# Tuning an antibody Fv against a DUF6514 family protein

How does an antibody hold a surface that is greasy in the middle, acidic along much of its rim and basic at one edge? It has to cover the nonpolar side chains while finding partners for charges of both signs, often only a few residues apart. That is the problem posed by this largely helical site on a DUF6514 family protein from Candidatus Pseudoruminococcus.

Target sequence: MKHYSITVTELYDDELKQLTIYGIEYSNGERKLVITDITEDYKRLKRLVDLCNELELEVSQLNDVVEDFLSE

Starting Fv: VH: EVQLVQSGAEVKKPGESLKISCKASGYKYKFLLLGWVRQMPGKGLEWMGIINIDNSRSRYSPSFQGQVTISADKSISTAYLQWSSLKASDTAMYYCARESLTRPYYDYWGQGTLVTVSS VL: DIQMTQSPSSLSASVGDRVTITCQASQDIGEDANWYQQKPGKAPKLLIYDVHKLQTGVPSRFSGSGSGTDFTLTISSLQPEDIATYYCQQYETIYNVTFGQGTKVEIK

In silico complex, binder last:
């Protein structure tokens, strides 16, 4: 069962342009952790989410993994 | 800068066991993915598998599933590649490499471990 | 499994020549292709990622193009230090990475 999924946030800038920003959500039915506004690059975020699911990232590591992702 | 230092060359006989290592250092990242790649003499690169160092979860290429064991010791930032019974066909150079979190590429490579298996 | 087939298997060219290496995926992989250089006796080195993006420190004479199933690595002006074997690499899932068989480049 996949515990990690993509979140979508729609934002406006001062020129009323719509911006789509992606984040990651953990959910196991009892616990939920959401980190929004990670990147505008859907493909890179989807790769991260797939990685977290395939290698069974522990939710306690999620903040650290996102920090590493942003520092690359 | 990320550095991957592999254990030294090995000369073994068929049937012997072997465990080679890849130690990571100098990185600022809290999450480390290491892959193993085989290169037989005069041949190309073959992906063997990948491991999450922190939780020891691994995935194998179908060609290598059941043929080797990939493991890790996070306390010393080290991944391992292990054979229970070597064959002559295991003679090859073995590389470890770090997979980027943001893109599916290997941006840091170890120096390689030459394994020679002969009678 | 996705197979990556490189052409040619080997080539010889003169210093200053334009060199082109191609890679064909067995199915559409979008822009999920990377290129590596392996000099004799050395570990591979990442050259190009996501088809056309140059890794830091890679000379600008290297470039990549393509999408879908057909990808190309180009060296605009071959130099002596470019003697190496070049590999394309596909990665569509975390556990099914595939390299091409390699293209050996030599100087005449």
């Amino acid at each position: 069962m996949k515990h990690y999924s993509i979140t979508v946030t729609e934002l406006y800038d001062d020129e009323l342009k719509q911006l789509t920003i992606y984040g990651i959500e953990y959910s196991n039915g009892e616990r939920k952790l959401v980190i929004t506004d990670i990147t505008e690059d859907y493909k890179r975020l989807k790769r991260l989410v797939d990685l977290c699911n395939e290698l069974e990232l522990e939710v306690s590591q999620l903040n650290d993994v996102v920090e590493d992702f942003l520092s690359e | 800068e990320v550095q991957l230092v592999q254990s030294g060359a090995e000369v073994k006989k068929p049937g012997e066991s072997l465990k080679i290592s890849c130690k990571a250092s100098g990185y600022k990242y809290k999450f480390l993915l290491l892959g193993w790649v085989r290169q037989m003499p005069g041949k190309g690169l073959e992906w063997m598998g990948i491991i999450n160092i922190d939780n020891s979860r691994s995935r194998y290429s179908p060609s290598f599933q059941g043929q080797v064991t990939i493991s890790a010791d996070k306390s010393i930032s080290t991944a391992y590649l292990q054979w229970s019974s070597l064959k002559a066909s295991d003679t090859a150079m073995y590389y470890c490499a770090r997979e980027s979190l943001t893109r599916p590429y290997y941006d840091y490579w170890g120096q390689g471990t030459l394994v020679t298996v002969s009678s | 499994d996705i197979q990556m087939t490189q052409s040619p298997s080997s080539l010889s060219a003169s210093v200053g020549d334009r060199v082109t290496i191609t890679c064909q995926a067995s199915q559409d992989i979008g822009e999920d292709a990377n290129w590596y250089q392996q000099k004799p006796g050395k570990a591979p080195k990442l050259l190009i990622y996501d088809v056309h993006k140059l890794q830091t420190g890679v000379p600008s004479r290297f470039s990549g193009s393509g999408s879908g199933t057909d990808f190309t690595l180009t060296i605009s002006s071959l130099q002596p230090e470019d003697i190496a074997t070049y590999y394309c690499q596909q990665y569509e899932t975390i556990y099914n990475v595939t390299f091409g068989q390699g293209t050996k480049v030599e100087i005449k």

All structures and outcomes here are computed predictions, and none has been tested by experiment. Numbering runs sequentially along each chain. Antibody residues carry a VH or VL label, and unlabelled residues belong to the target.

The target's L51, L55, L57, V65 and F69 supply the nonpolar surface. E54, E56, D64, E67, D68 and the C-terminal E72 supply negative charge, while K43, R44 and R47 form the basic edge. Each mutant is built on, and compared with, the best design so far, called the reference.

## VH N52->Q + VH S100->K

Predicted affinity after VH N52->Q + VH S100->K stands below that of the reference. In the starting Fv, VH N52 in CDR-H2 grazes L55, and VH S100 in CDR-H3 hydrogen bonds to E72. Lysine might seem a natural partner for that glutamate, but the mutant cannot be placed reliably on the target, and the effects of the two mutations cannot be separated. Neither is kept.

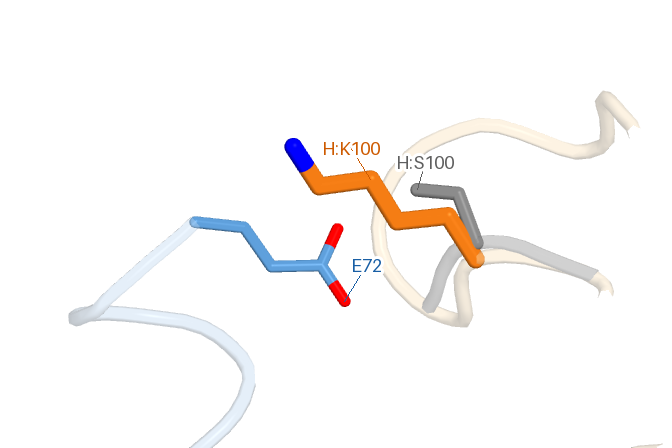
VH S100->K beside target E72, with the mutant laid onto the reference pose, the old side chain in gray, the new one in orange and the target in blue. Only one of the repeated predictions is pictured each time, with dashes for its possible hydrogen bonds; a bond that most other predictions lack is treated as absent in the text.

## VL Y95->Q

The bottom line on VL Y95->Q is that predicted binding is essentially unaffected. The CDR-L3 tyrosine rests against E54, whereas glutamine hydrogen bonds to it. One kind of contact seems to substitute for the other, and the reference keeps its tyrosine.

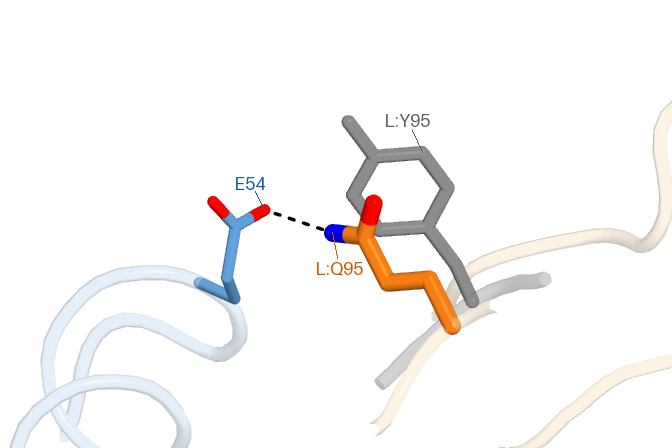
VL Y95->Q beside target E54.

## VH L101->R

Binding after VH L101->R is predicted to be much weaker. This CDR-H3 leucine lies against D68 and hydrogen bonds to E72 through its backbone. Despite those acidic neighbours, arginine yields no trustworthy model of the complex, which suggests that shape matters more here than opposite charge. Leucine stays.

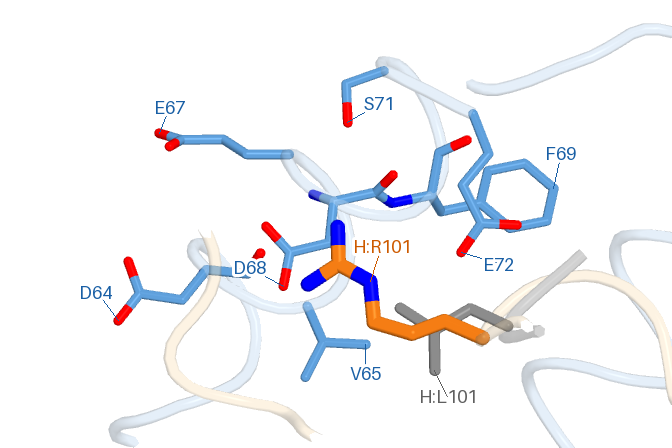
VH L101->R laid onto the reference pose, near target D64, V65, E67, D68, F69, S71 and E72.

## VH T102->Q

Modelled affinity after VH T102->Q stands above that of the reference. Threonine in this CDR-H3 position touches R44, F69 and E72 and hydrogen bonds to E72. Glutamine stays against F69 and E72, keeps the backbone bond to E72 and adds one to R44, while its side chain reaches the backbone of F69. VL D32 also gains a salt bridge with R44.

The longer polar side chain plausibly helps tie the basic edge to the target's C-terminal end. This mutant becomes the reference.

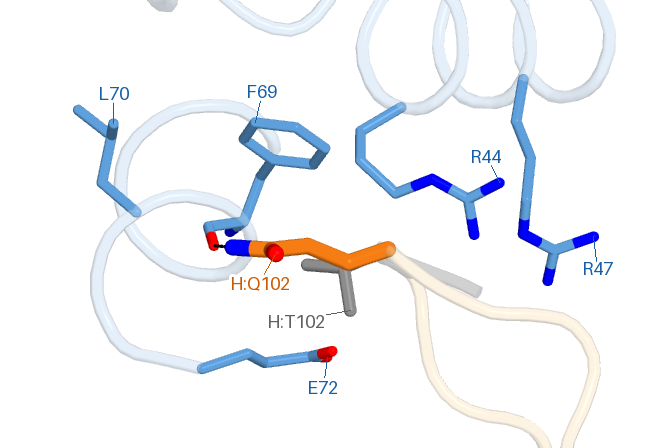
VH T102->Q among target R44, R47, F69, L70 and E72.

## VH L101->G

For VH L101->G, the bottom line is far poorer predicted binding. In the new reference, the leucine contacts both D68 and F69, and its backbone bonds to R47 and E72. The glycine mutant has no dependable bound structure. Removing the side chain probably leaves a gap and loosens the loop, so the mutation is dropped.

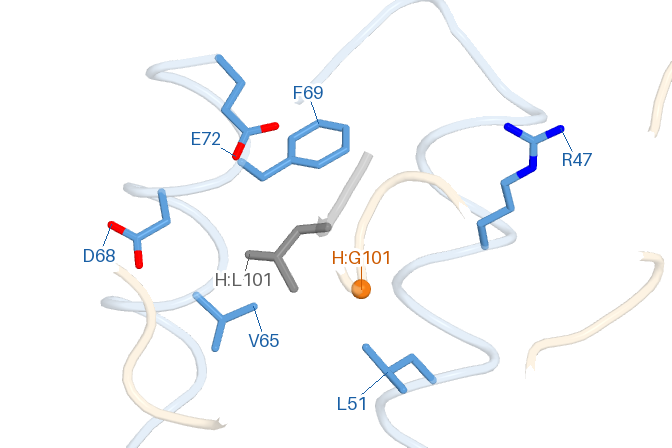
VH L101->G among target R47, L51, V65, D68, F69 and E72.

## VH N52->D + VH N55->Q

Binding after VH N52->D + VH N55->Q is expected to be stronger. VH N55 hydrogen bonds to the backbone of L55 and E56. Glutamine bonds to that of L55 and E58 instead, and also lies against L57 and Q61. VH D52 touches L55 more lightly than the asparagine did.

Nearby, VH R57 trades its packing against E56 for bonds to the backbone of L55 and E56, and VL D32 loses its salt bridge with R44. CDR-H2 may now fit this target loop more closely, though neither mutation can be credited alone. Both enter the reference.

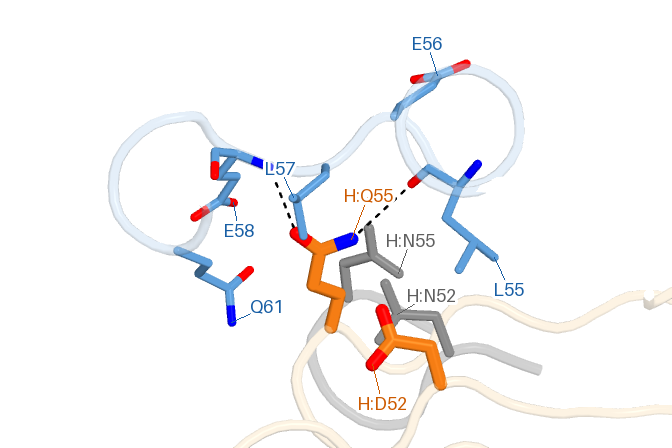
VH N52->D + VH N55->Q beside target L55, E56, L57, E58 and Q61.

## VH F31->N + VH R103->T

Computed affinity after VH F31->N + VH R103->T falls below that of the reference. VH F31 in CDR-H1 covers L55, L57 and V65. Of these, asparagine retains only V65, although it adds a hydrogen bond to D68. In CDR-H3, threonine removes the like-charge pairing of VH R103 with R44, but also gives up its packing there and its backbone bond to R47.

New contacts from VH Y29 to S71 and from VL D50 to K43 evidently do not compensate. Either mutation could be responsible, and both are discarded.

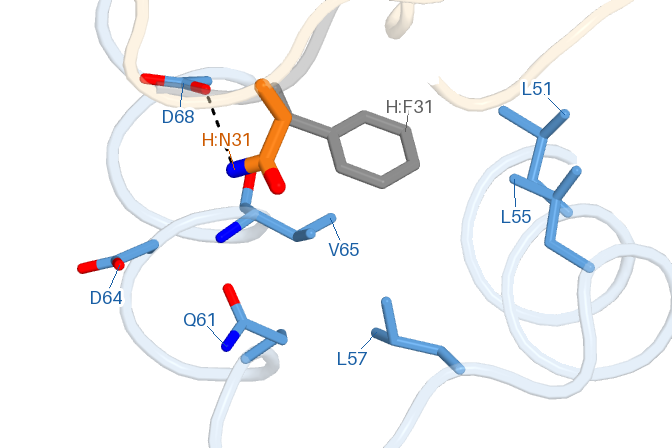
VH F31->N near target L51, L55, L57, Q61, D64, V65 and D68.

## VH D52->R

The bottom line on VH D52->R is much poorer modelled binding. Aspartate only skims L55, and arginine makes similarly faint contact with L55, L57 and Q61. Its neighbours shift, however. VH Q55 loses L57 and the E58 backbone, and VH R57 loses the L55 backbone. VH Q55 gains a bond to Q61 and VH L101 reaches V65, but the bulky cation seems to disturb how CDR-H2 sits. Aspartate remains.

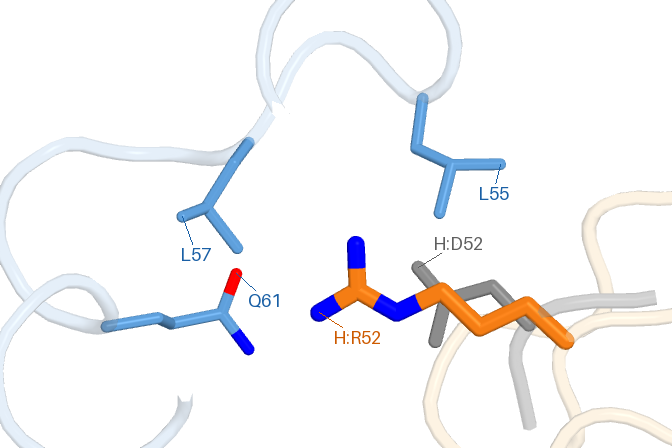
VH D52->R near target L55, L57 and Q61.

## VL D50->N

Binding after VL D50->N is computed to be weaker. This CDR-L2 aspartate forms a salt bridge with R44, while asparagine makes no lasting contact, even though VH Q102 picks up packing and a hydrogen bond with R44. The two side chains are nearly the same shape, so the charge is probably what counts. The reference is unchanged.

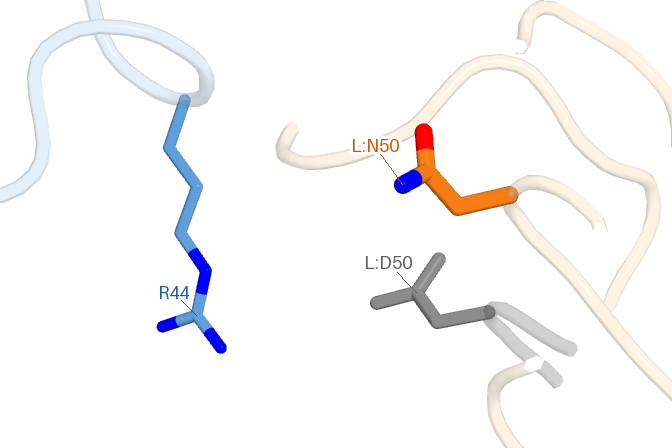
VL D50->N beside target R44.

## VH Q102->H + VL Y95->N

Expected affinity after VH Q102->H + VL Y95->N is below that of the reference. Histidine still contacts F69 and E72, bonds to the F69 backbone and engages R44 with its side chain, but the backbone bonds that VH Q102 makes to R44 and E72 disappear. VL N95, shorter than the glutamine tolerated earlier, loses hold of E54. Either loss could matter, and the pair is set aside.

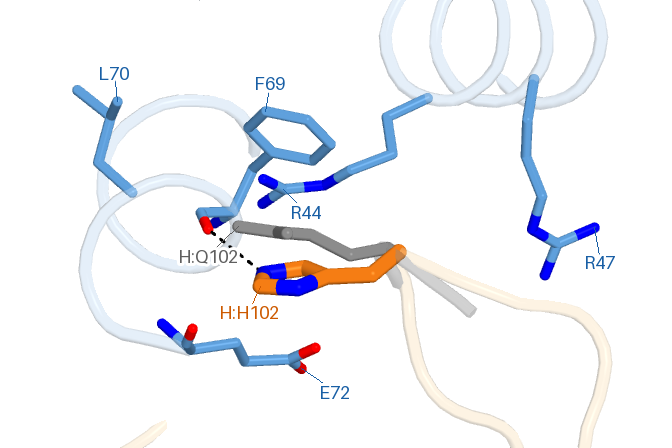
VH Q102->H among target R44, R47, F69, L70 and E72.

## VH L101->T

With VH L101->T, the bottom line is a large drop in predicted binding. Threonine offers a hydrogen bond to E72 but loses leucine's packing against D68 and F69, along with the backbone bonds to R47 and E72. Taken with arginine and glycine, this suggests that a nonpolar side chain of about leucine's size seats the loop. Leucine is retained.

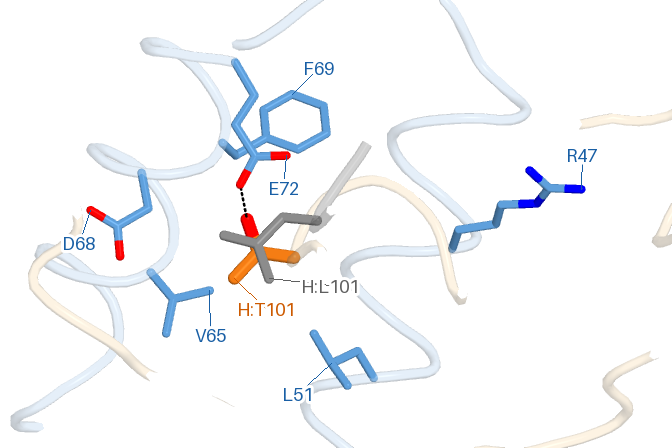
VH L101->T among target R47, L51, V65, D68, F69 and E72.

## VH Y29->F

Binding after VH Y29->F is modelled as weaker. The CDR-H1 tyrosine lies against D68 and E72, which phenylalanine merely brushes, and VH R103 loses its packing against R44. Only a hydroxyl has been removed. It may suit these polar surroundings, though no specific hydrogen bond explains the difference. Tyrosine stays.

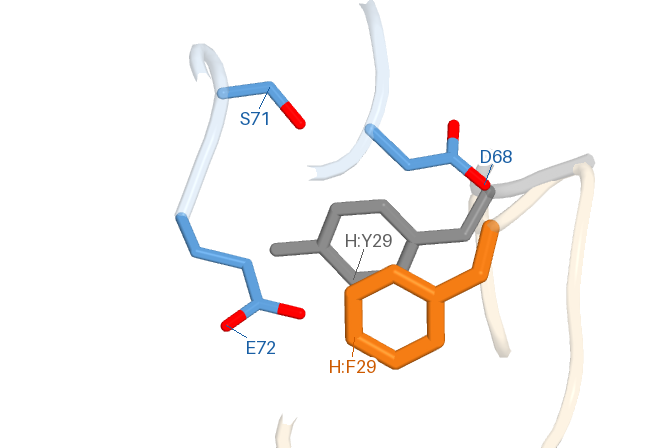
VH Y29->F near target D68, S71 and E72.

## VH F31->V + VL D32->E

Predicted affinity after VH F31->V + VL D32->E stands below that of the reference. Valine keeps V65 and the backbone bond to D68 and adds packing against D64 and D68, but it does not reach L55 or L57. In CDR-L1, glutamate keeps the salt bridge with K43 and adds one with R47, while VH R57 regains contact with E56.

As with asparagine at VH 31, uncovering the leucines is a plausible cost, although neither replacement is tested alone. Both mutations are dropped.

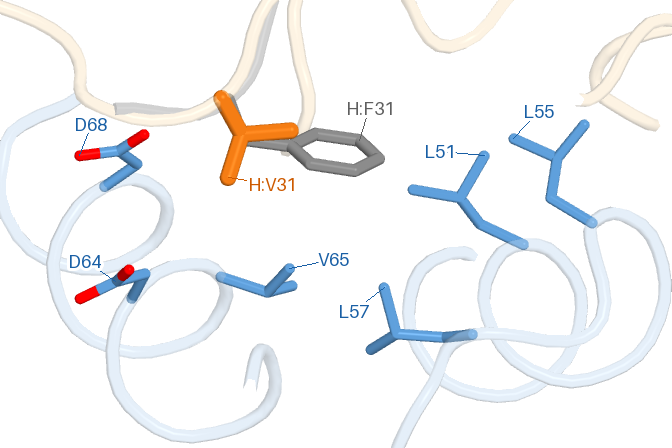
VH F31->V near target L51, L55, L57, D64, V65 and D68.

## VH Q102->K

The bottom line on VH Q102->K is little change in computed binding. Like glutamine, lysine contacts F69 and E72 and reaches the F69 backbone. It loses the backbone bond to R44 but rests against that residue and bonds to the E72 backbone. VH L101 loses F69, while VH R57 gains packing against E56. Reach and hydrogen bond donation seem more important than charge here. Glutamine remains in the reference.

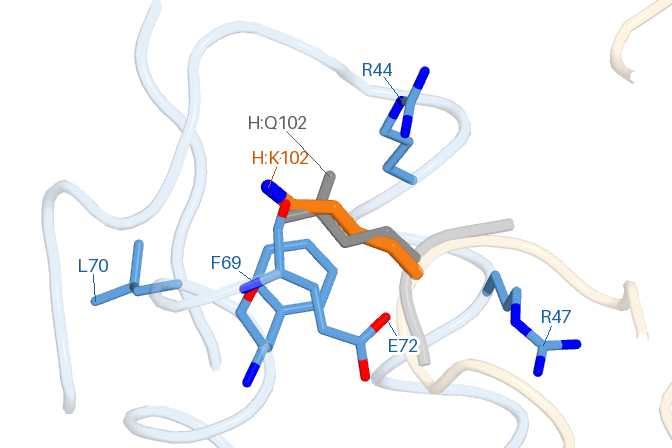
VH Q102->K among target R44, R47, F69, L70 and E72.

## VH S100->E + VL D32->E

Binding after VH S100->E + VL D32->E is predicted to be far weaker. VH S100 hydrogen bonds to E72 and, through its backbone, to R47. Glutamate loses both and puts a negative charge beside E72. VH R98 loses its salt bridge with E72, VH L101 leaves D68 and F69, and VL E32 fails to keep the bridge with K43.

Repulsion may be displacing CDR-H3, although the pairing leaves the cause uncertain. Neither mutation is carried forward.

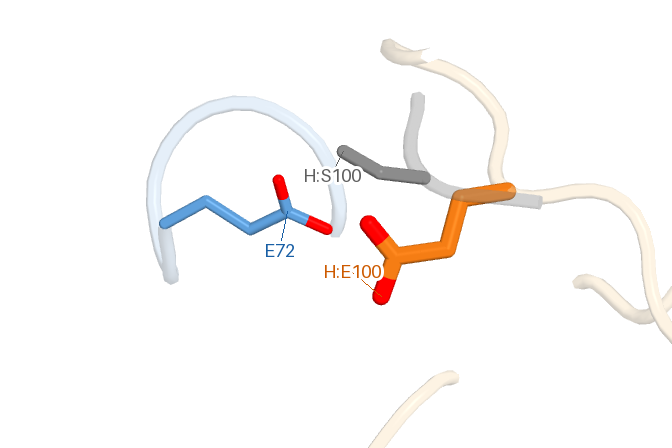
VH S100->E beside target E72.

## VH R57->N

Modelled affinity after VH R57->N is about level with that of the reference. The CDR-H2 arginine bonds to the backbone of L55 and E56. Asparagine keeps the bond to L55, and VH Y29 gains contact with S71. A neutral hydrogen bond donor appears sufficient, but with no clear gain the arginine stays.

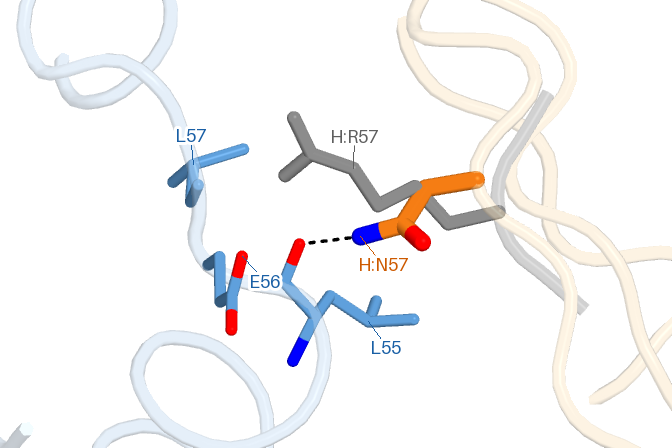
VH R57->N beside target L55, E56 and L57.

## VH L101->R in the current reference

The bottom line on VH L101->R in this background is much poorer expected binding. As before, the complex cannot be modelled convincingly once arginine replaces the leucine that lies against D68 and F69. The mutations adopted since then have not made this position more accommodating, and leucine is kept.

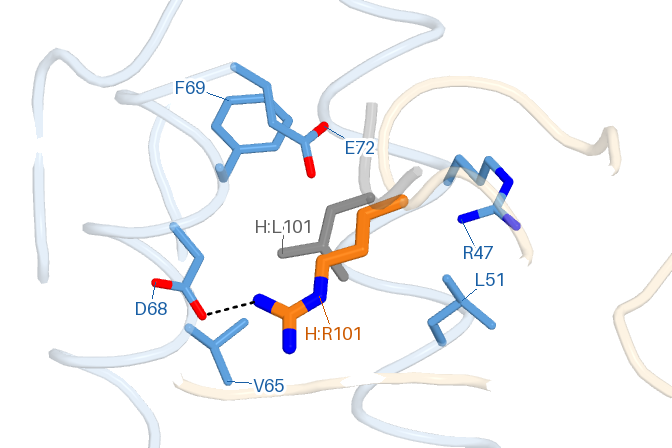
VH L101->R among target R47, L51, V65, D68, F69 and E72.

## VH R103->H

Binding after VH R103->H is predicted to be stronger. Arginine rests against R44, bringing like charges together. Histidine preserves that packing and the backbone bond to R47, and adds a hydrogen bond to R44. VL I94 also gains a backbone bond to E54.

A mostly neutral ring probably relieves the repulsion while maintaining the contact that threonine gave up. This mutant becomes the reference.

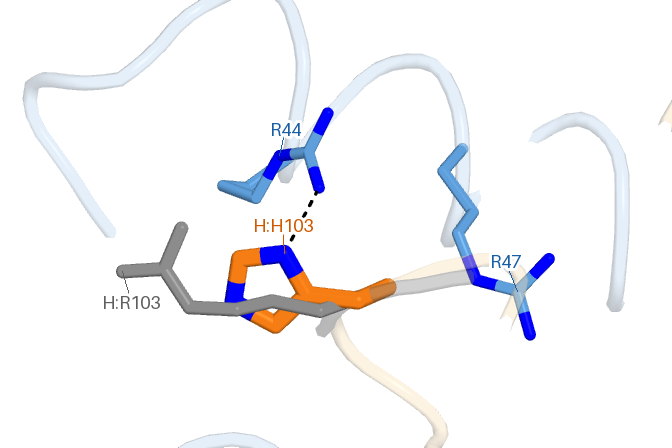
VH R103->H beside target R44 and R47.

## The resulting Fv

The best design carries VH N52->D + VH N55->Q + VH T102->Q + VH R103->H, with VL unchanged. Its predicted binding is far stronger than that of the starting Fv, although the modelled interface is only moderately certain.

Final Fv: VH: EVQLVQSGAEVKKPGESLKISCKASGYKYKFLLLGWVRQMPGKGLEWMGIIDIDQSRSRYSPSFQGQVTISADKSISTAYLQWSSLKASDTAMYYCARESLQHPYYDYWGQGTLVTVSS VL: DIQMTQSPSSLSASVGDRVTITCQASQDIGEDANWYQQKPGKAPKLLIYDVHKLQTGVPSRFSGSGSGTDFTLTISSLQPEDIATYYCQQYETIYNVTFGQGTKVEIK

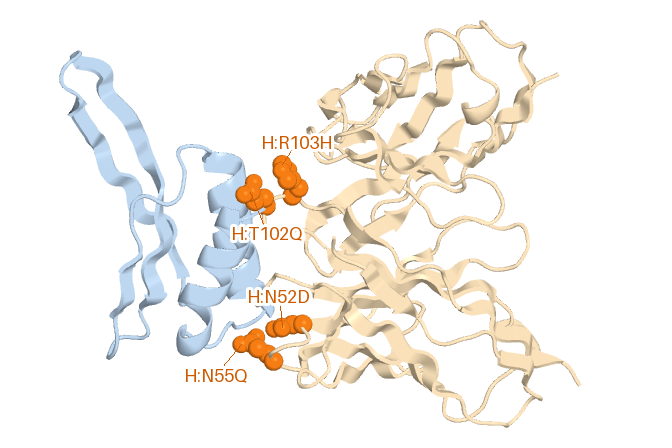
The whole final complex, with the target in pale blue, the Fv in pale orange and the side chains that differ from the start as orange spheres.

## What this target asks of a binder

The predictions favor a CDR-H3 that spans from R44 and R47 to F69 and E72. Leucine at VH 101 is central, since every replacement tried is heavily penalized. Beside it, they favor serine at VH 100, a long hydrogen bond donor such as glutamine or lysine at VH 102, and histidine at VH 103.

Over the nonpolar patch, the favored design keeps VH F31, VH L33 and VL I94. Along the acidic rim, it uses the tyrosine at VH 29 and salt bridges from VH K30 and VH R98. The target loop from E56 to E58 suits VH D52 and VH Q55 in combination, while VH 57 and VL 95 tolerate some polar substitution. The basic edge is met by carboxylates, with VL D50 at K43 and R44, VL D32 at K43, and VH E99 at R47.

The predictions argue against arginine at VH 52 or VH 101, even with acidic residues nearby, and against neutralizing VL D50. More tentatively, they disfavor shrinking VH F31 or placing a charged side chain at VH 100. On this surface, they reward charge matching only where the side chain also fits.